# Single-residue swaps in a minibinder against a Panacea domain protein

The starting design was an 89-residue helical minibinder modelled against an antitoxin SocA-like Panacea domain-containing protein from Bacillales.

Target: MDIFSAAKYFLSKVDEEEGVLITHLKLQKIVYYAQAWYLAIYGRRLFEDKQFEAWAHGPVNPELFQVYRGYGYQPIPFPEDFDPTDYSRGEKDYLDQIWSLYGRFDAKYLEALTHKEEPWLSTRGDLPEGARCDTPISDDLMTEYYGGLVEDE

Starting design: MITPEEAVRYRRRMERRARGDPRYDRLFRELARYRDSRSDAEAERALRRVVEAYRALGRPFSEEDLRAMAVFASGGEEFIRRARELLEQ

Modelled complex:
Amino acid sequence: MDIFSAAKYFLSKVDEEEGVLITHLKLQKIVYYAQAWYLAIYGRRLFEDKQFEAWAHGPVNPELFQVYRGYGYQPIPFPEDFDPTDYSRGEKDYLDQIWSLYGRFDAKYLEALTHKEEPWLSTRGDLPEGARCDTPISDDLMTEYYGGLVEDE
Amino acid sequence: MITPEEAVRYRRRMERRARGDPRYDRLFRELARYRDSRSDAEAERALRRVVEAYRALGRPFSEEDLRAMAVFASGGEEFIRRARELLEQ
Repeated sequence: MDIFSAAKYFLSKVDEEEGVLITHLKLQKIVYYAQAWYLAIYGRRLFEDKQFEAWAHGPVNPELFQVYRGYGYQPIPFPEDFDPTDYSRGEKDYLDQIWSLYGRFDAKYLEALTHKEEPWLSTRGDLPEGARCDTPISDDLMTEYYGGLVEDE
Repeated sequence: MITPEEAVRYRRRMERRARGDPRYDRLFRELARYRDSRSDAEAERALRRVVEAYRALGRPFSEEDLRAMAVFASGGEEFIRRARELLEQ
């Protein structure tokens, strides 16, 4: 699946009347969790040619960052060119599952959550808190950590 | 609703059961067709073929099987609701 299409799908949840706002930091975390859980469930990447780097504020895809960096800390608006027919049923259902788990949290909560989890922590290693890091979080770390949260039986 | 944690568990269990049984190849193909469908009509046609393939396994109906099939279809509660309706016919 295309990472920019997935990001646009999550941004289609923006609803100012209902108070649903998405900042760039929040978007990055939810898209990260979409990839991470897909690896744990299906054994392959959701975004085949995309990586997430262990930045100071949690996992970030650099290409997605470049697209949305212009909003700074401001909410990203509803995508005016959003078309639900661009998505398969499986894509919509999977992304809705991810949104249902993480969409109610703000960016600071999601950042703190990723900071407690081995994929980000192990990739940071001994780096000081707040240090710059562009090291990719490995597929194996994500697969093992999120798959390991589940006990057989 | 199936959580991602539950999805890992359901997928692992069904894959273990499918090992060495070629009847599951048809089931998985039809589940993938539901996943990749782009209209309600396509989804409904795929789902009916899923039900046929599941019945061909000769297993008694179970909610665990429904939830596992939903994982392979990347489906949500609508998959489960509609599949249950068809299986109960």

Binder helix 1 lay across a largely hydrophobic patch formed by target W37, A40, I41, Y42, L101 and V150. Helices 2 and 3 and their connecting loop met target residues D86 to G90, while helix 4 and the loop after it reached target Y42, G90 and Q97.

All structures and binding changes reported here were computed from predicted interfaces, and none was measured. Each design carried one swap on the current lead, the best design up to that point.

## 1. D36I

As a result of D36I, predicted affinity decreased. Binder D36, in helix 2, had only grazed target S88, and the variant could not be placed reliably on the target. So small a contact did not explain the loss.

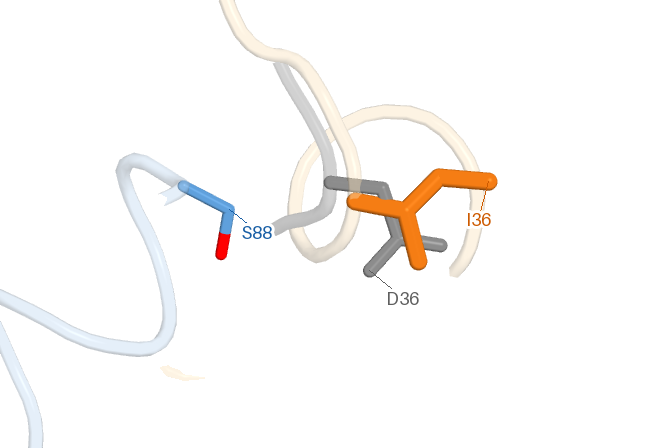
Close-up of D36I near target S88, with the old side chain in gray, the new one in orange and target residues in blue. Throughout, dashed lines are the polar contacts of just the one model drawn; only those that persist from model to model count as bonds in the text.

## 2. A43Q

For the A43Q variant, the modelled interface bound worse. Binder A43, in helix 3, had rested against target R89, which glutamine hardly reached. Binder E78 gained contact with R89, but Y34 lost it, and the backbone hydrogen bonds from binder R35 to target G90 and binder S37 to target R89 disappeared. The longer side chain may have disturbed the fit around R89.

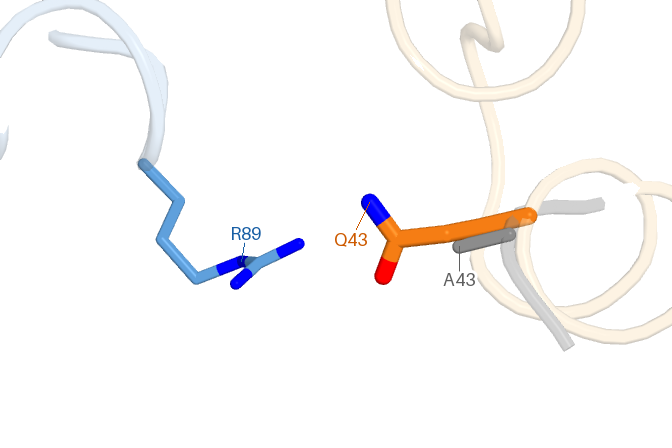
A43Q and target R89, with the old binder laid onto the new pose.

## 3. R12N

The R12N variant was predicted to perform far worse than the current lead. Binder R12, in helix 1, had made only light contact with target G147, V150 and D152, yet its replacement left no dependable binding arrangement. Arginine's reach, or its positive charge near the acidic end of the target, may have mattered.

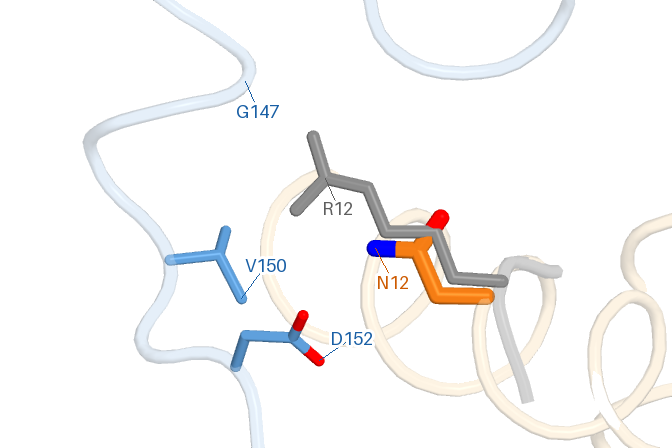
R12N beside target G147, V150 and D152.

## 4. A7T

The model suggested that A7T greatly hindered recognition of the target. Binder A7, in helix 1, had sat against target I41, and with threonine the binder's position became uncertain. A branched, polar side chain probably suited this close hydrophobic contact poorly, and threonine also favors helices less than alanine does.

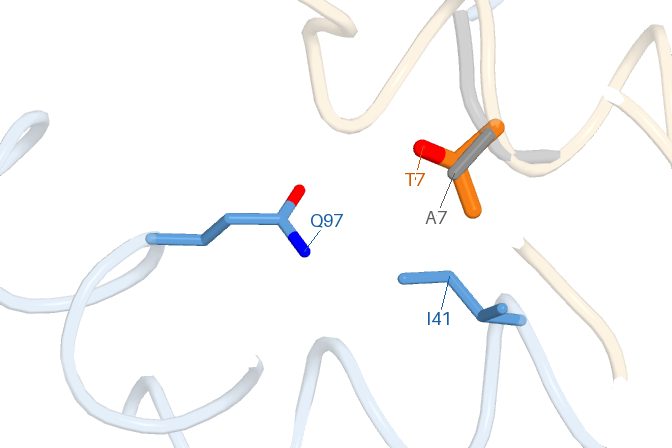
A7T with target I41 and Q97.

## 5. P4R

With P4R, computed affinity fell sharply. Binder P4, near the start of helix 1, had nestled against target W37 and L101. The variant yielded no trustworthy complex, plausibly because a long, charged side chain could not replace a compact nonpolar ring there.

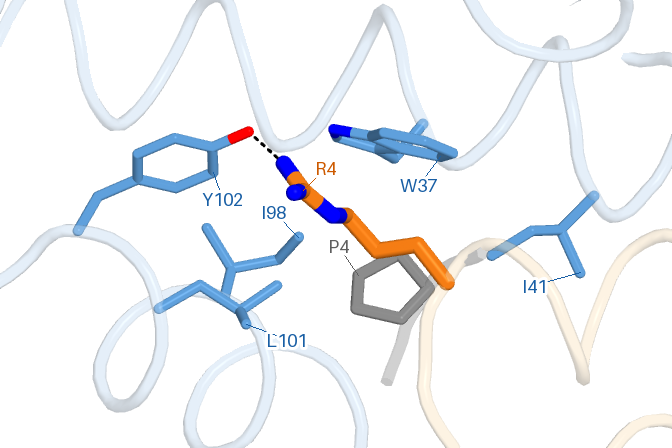
P4R among target W37, I41, I98, L101 and Y102.

## 6. S37G

The S37G interface was predicted to bind worse. This binder loop position kept its backbone hydrogen bond to target R89. Binder Y34 gained a hydrogen bond to R89, and binder R38 gained contact with target Y87 and a salt bridge to target E91. These additions did not account for the decline, although glycine may have made the loop too flexible.

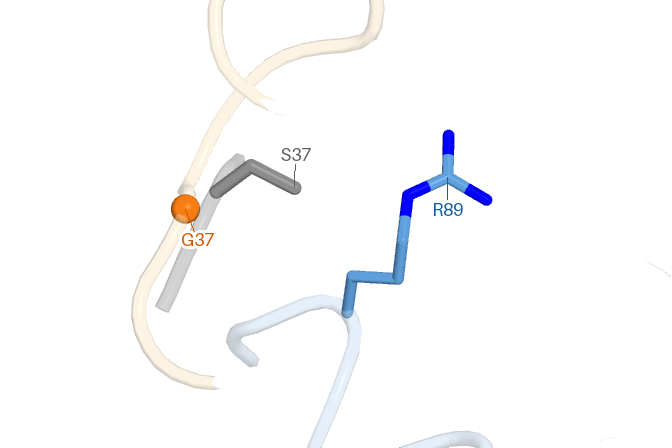
S37G next to target R89.

## 7. R11M

Against the target, the R11M variant performed better than the current lead in the prediction. Binder R11, in helix 1, had lain against target I41 and Y42 and hydrogen-bonded to the I41 backbone. Methionine gave up that bond but kept the contact with Y42. An uncharged, flexible side chain probably suited this hydrophobic surface better. The variant became the current lead.

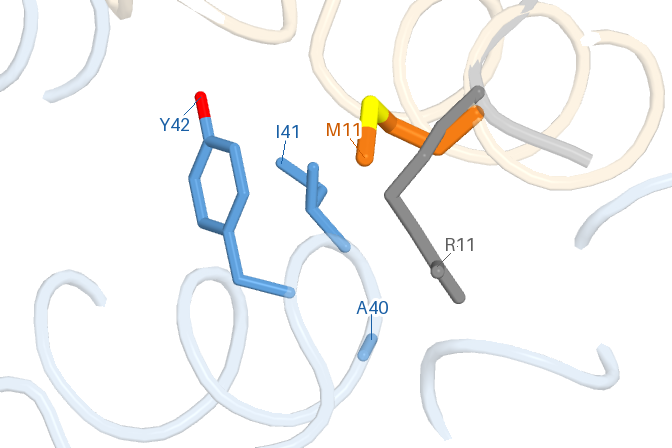
R11M with target A40, I41 and Y42.

## 8. V71Y

The model indicated that V71Y severely impaired recognition. Binder V71, in helix 4, had hydrogen-bonded to target Y42 through its backbone, and no credible placement emerged for the variant. Tyrosine has the same backbone groups, so its bulk was the likelier difficulty.

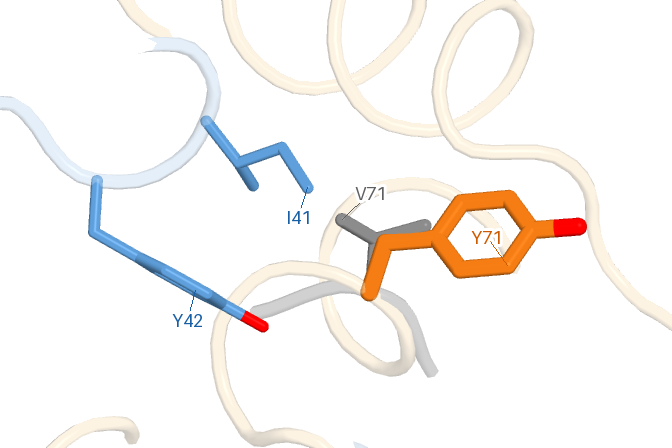
V71Y near target I41 and Y42.

## 9. R12L

As a result of R12L, predicted affinity dropped steeply. In the current lead, binder R12 donated a hydrogen bond to the backbone of target G147. Leucine's side chain cannot do so, and the docking again became unreliable. The losses with both asparagine and leucine suggested a need for a long, positively charged donor.

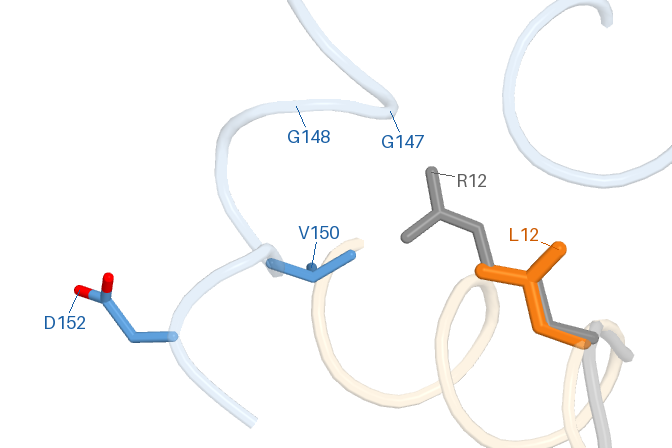
R12L with target G147, G148, V150 and D152.

## 10. P4A

For the P4A variant, the computed interface bound worse. Alanine stayed against target W37 but no longer reached target L101. Together with P4R, this suggested that proline had the size and nonpolar character to span both residues.

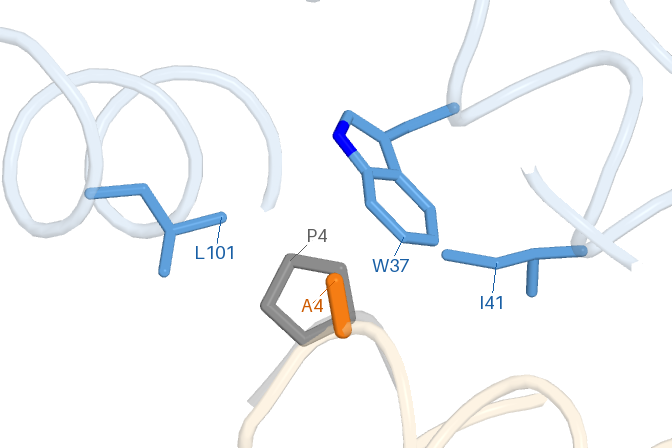
P4A with target W37, I41 and L101.

## 11. R35Y

The R35Y variant was predicted to perform far better than the current lead. Binder R35, in helix 2, had placed its positive charge close to target R44. Tyrosine removed that pairing, kept the backbone hydrogen bonds to target S88 and G90, and added packing against target G90 and E91. Binder S74 also moved its hydrogen bond from target Y42 to the backbone of target Y94.

Relief of repulsion and the new ring contacts probably both contributed. This design, carrying R11M and R35Y, became the current lead.

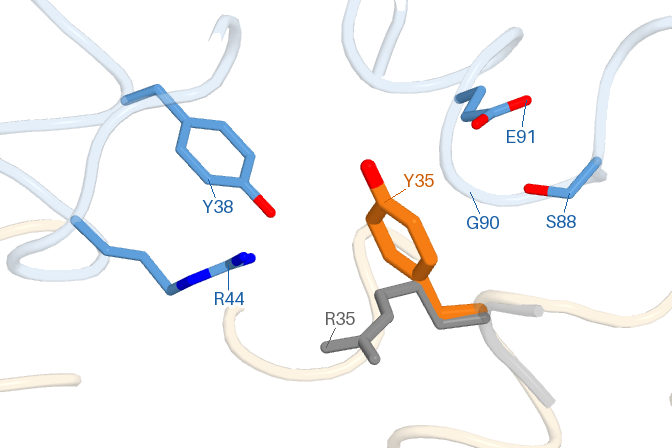
R35Y among target Y38, R44, S88, G90 and E91.

## 12. A43F

Our model suggested that A43F hindered recognition of the target. Phenylalanine still lay against target R89. Binder S74, however, exchanged its hydrogen bond to the target Y94 backbone for bonds to target Y42 and Q97. Since glutamine had also fared worse, binder position 43 appeared to favor a small side chain.

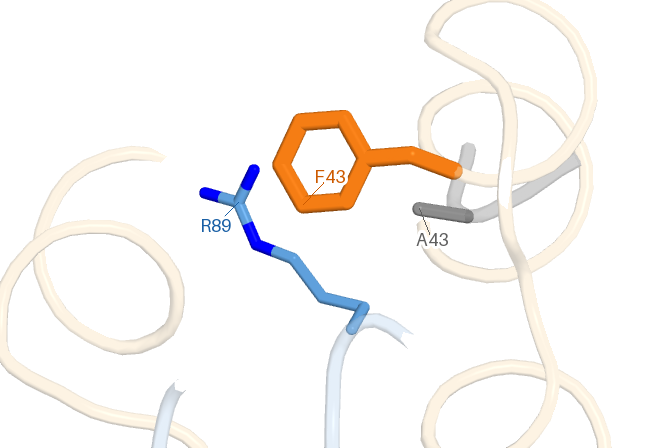
A43F beside target R89.

## 13. F72L

With F72L, modelled affinity decreased. At this helix 4 position, phenylalanine and leucine both merely brushed target Y42, and binder R13 gained a salt bridge to target E153. The contacts did not explain the result, though the ring may have supported the binder's own fold.

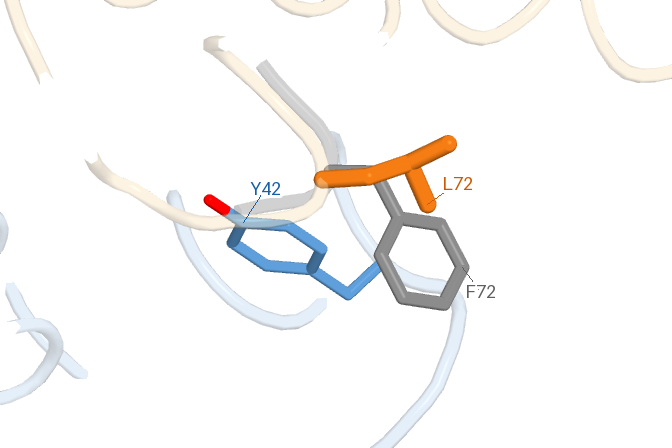
F72L near target Y42.

## 14. Y35V

The Y35V interface was predicted to bind far worse. Valine only skimmed target S88 and G90, losing both backbone hydrogen bonds and the contact with target E91. Binder S37 and R38 lost their hydrogen bonds to the backbones of target R89 and T85, and binder M11 lost a contact with target I41 that it made in the current lead. New contacts from binder M1 to target Q97 and binder V8 to target W37 did not compensate.

Valine is also uncharged, so tyrosine's advantage probably involved more than avoiding repulsion from target R44.

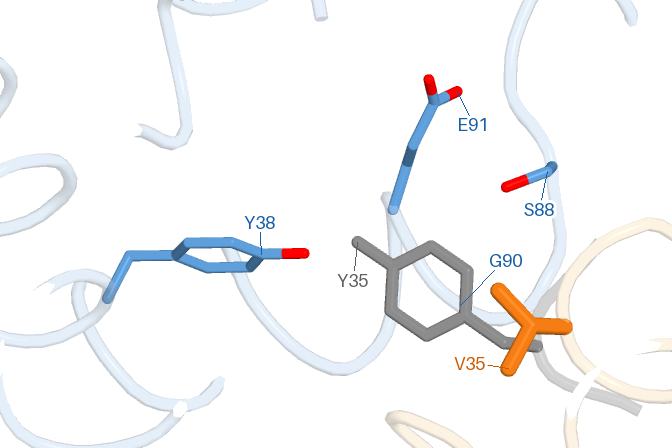
Y35V with target Y38, S88, G90 and E91.

## 15. A73G

Against the target, the A73G variant performed far worse than the current lead in the model. Binder A73, in helix 4, had scarcely met target G90, and glycine made only faint contact with G90 and target Y42.

The larger changes lay elsewhere. Binder Y35 lost contact with target E91, binder R38 lost its bond to the target T85 backbone, and binder S74 rested against target Y94 without its former hydrogen bond. Glycine may have loosened the helix and shifted the surrounding interface.

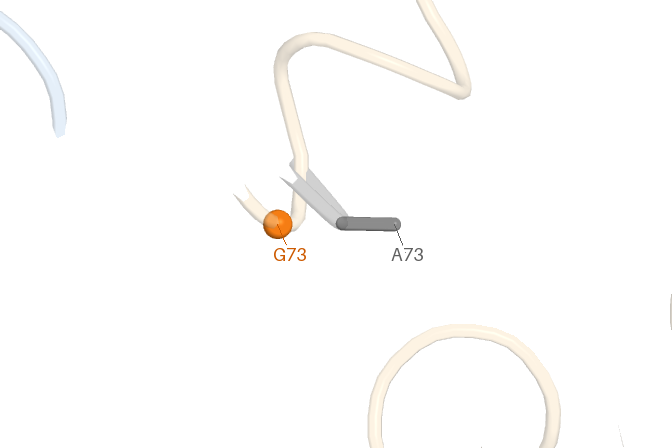
Close-up of A73G, with no target residue near enough to be drawn.

## 16. V8A

The model indicated that V8A weakened recognition. Binder V8, in helix 1, had contacted target A40, I41 and G147, whereas alanine reached only I41. New salt bridges from binder R13 to target E153 and binder R16 to target D152 apparently did not make up for the lost packing.

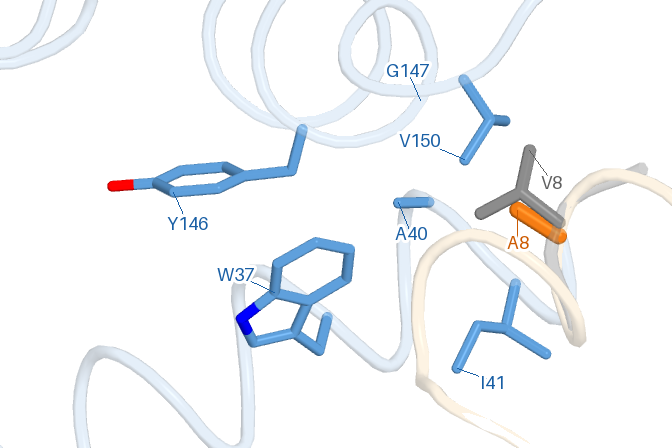
V8A among target W37, A40, I41, Y146, G147 and V150.

## The final design and what the target favors

The best design overall carried R11M and R35Y. It was predicted to bind far better than the starting design, and its interface was modelled with confidence.

Final design: MITPEEAVRYMRRMERRARGDPRYDRLFRELARYYDSRSDAEAERALRRVVEAYRALGRPFSEEDLRAMAVFASGGEEFIRRARELLEQ

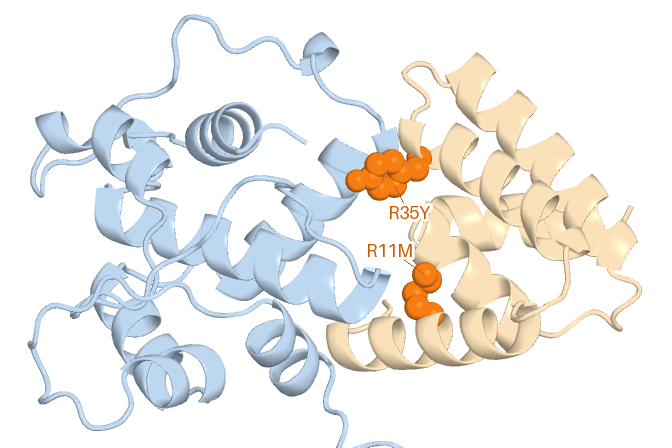
The final complex, with the target in pale blue, the binder in pale orange and the side chains that differ from the start as orange spheres.

On helix 1, the predictions favored closely fitted nonpolar side chains: binder P4 against target W37 and L101, A7 against target I41, V8 against target A40, I41 and G147, and M11 against target I41 and Y42. Beside this patch, they favored arginine at binder position 12, near the target's acidic end.

Around target S88 to E91, they favored tyrosine at binder position 35 and a small residue at 43, with backbone hydrogen bonds from binder Y35 and S37 intact. In the final model, binder D40 and E78 formed salt bridges with target R89 and binder Y34 hydrogen-bonded to it, although these three positions were never varied. Binder V71 and S74 added hydrogen bonds to target Y42, Y94 and Q97.

The predictions disfavored larger side chains at binder positions 7, 43 and 71, smaller ones at 4 and 8, arginine at 4, 11 and 35, valine at 35, and glycine at 37 and 73. They also favored keeping binder D36 and F72 despite their slight contact with the target, and extra salt bridges alone were no sign of better predicted binding.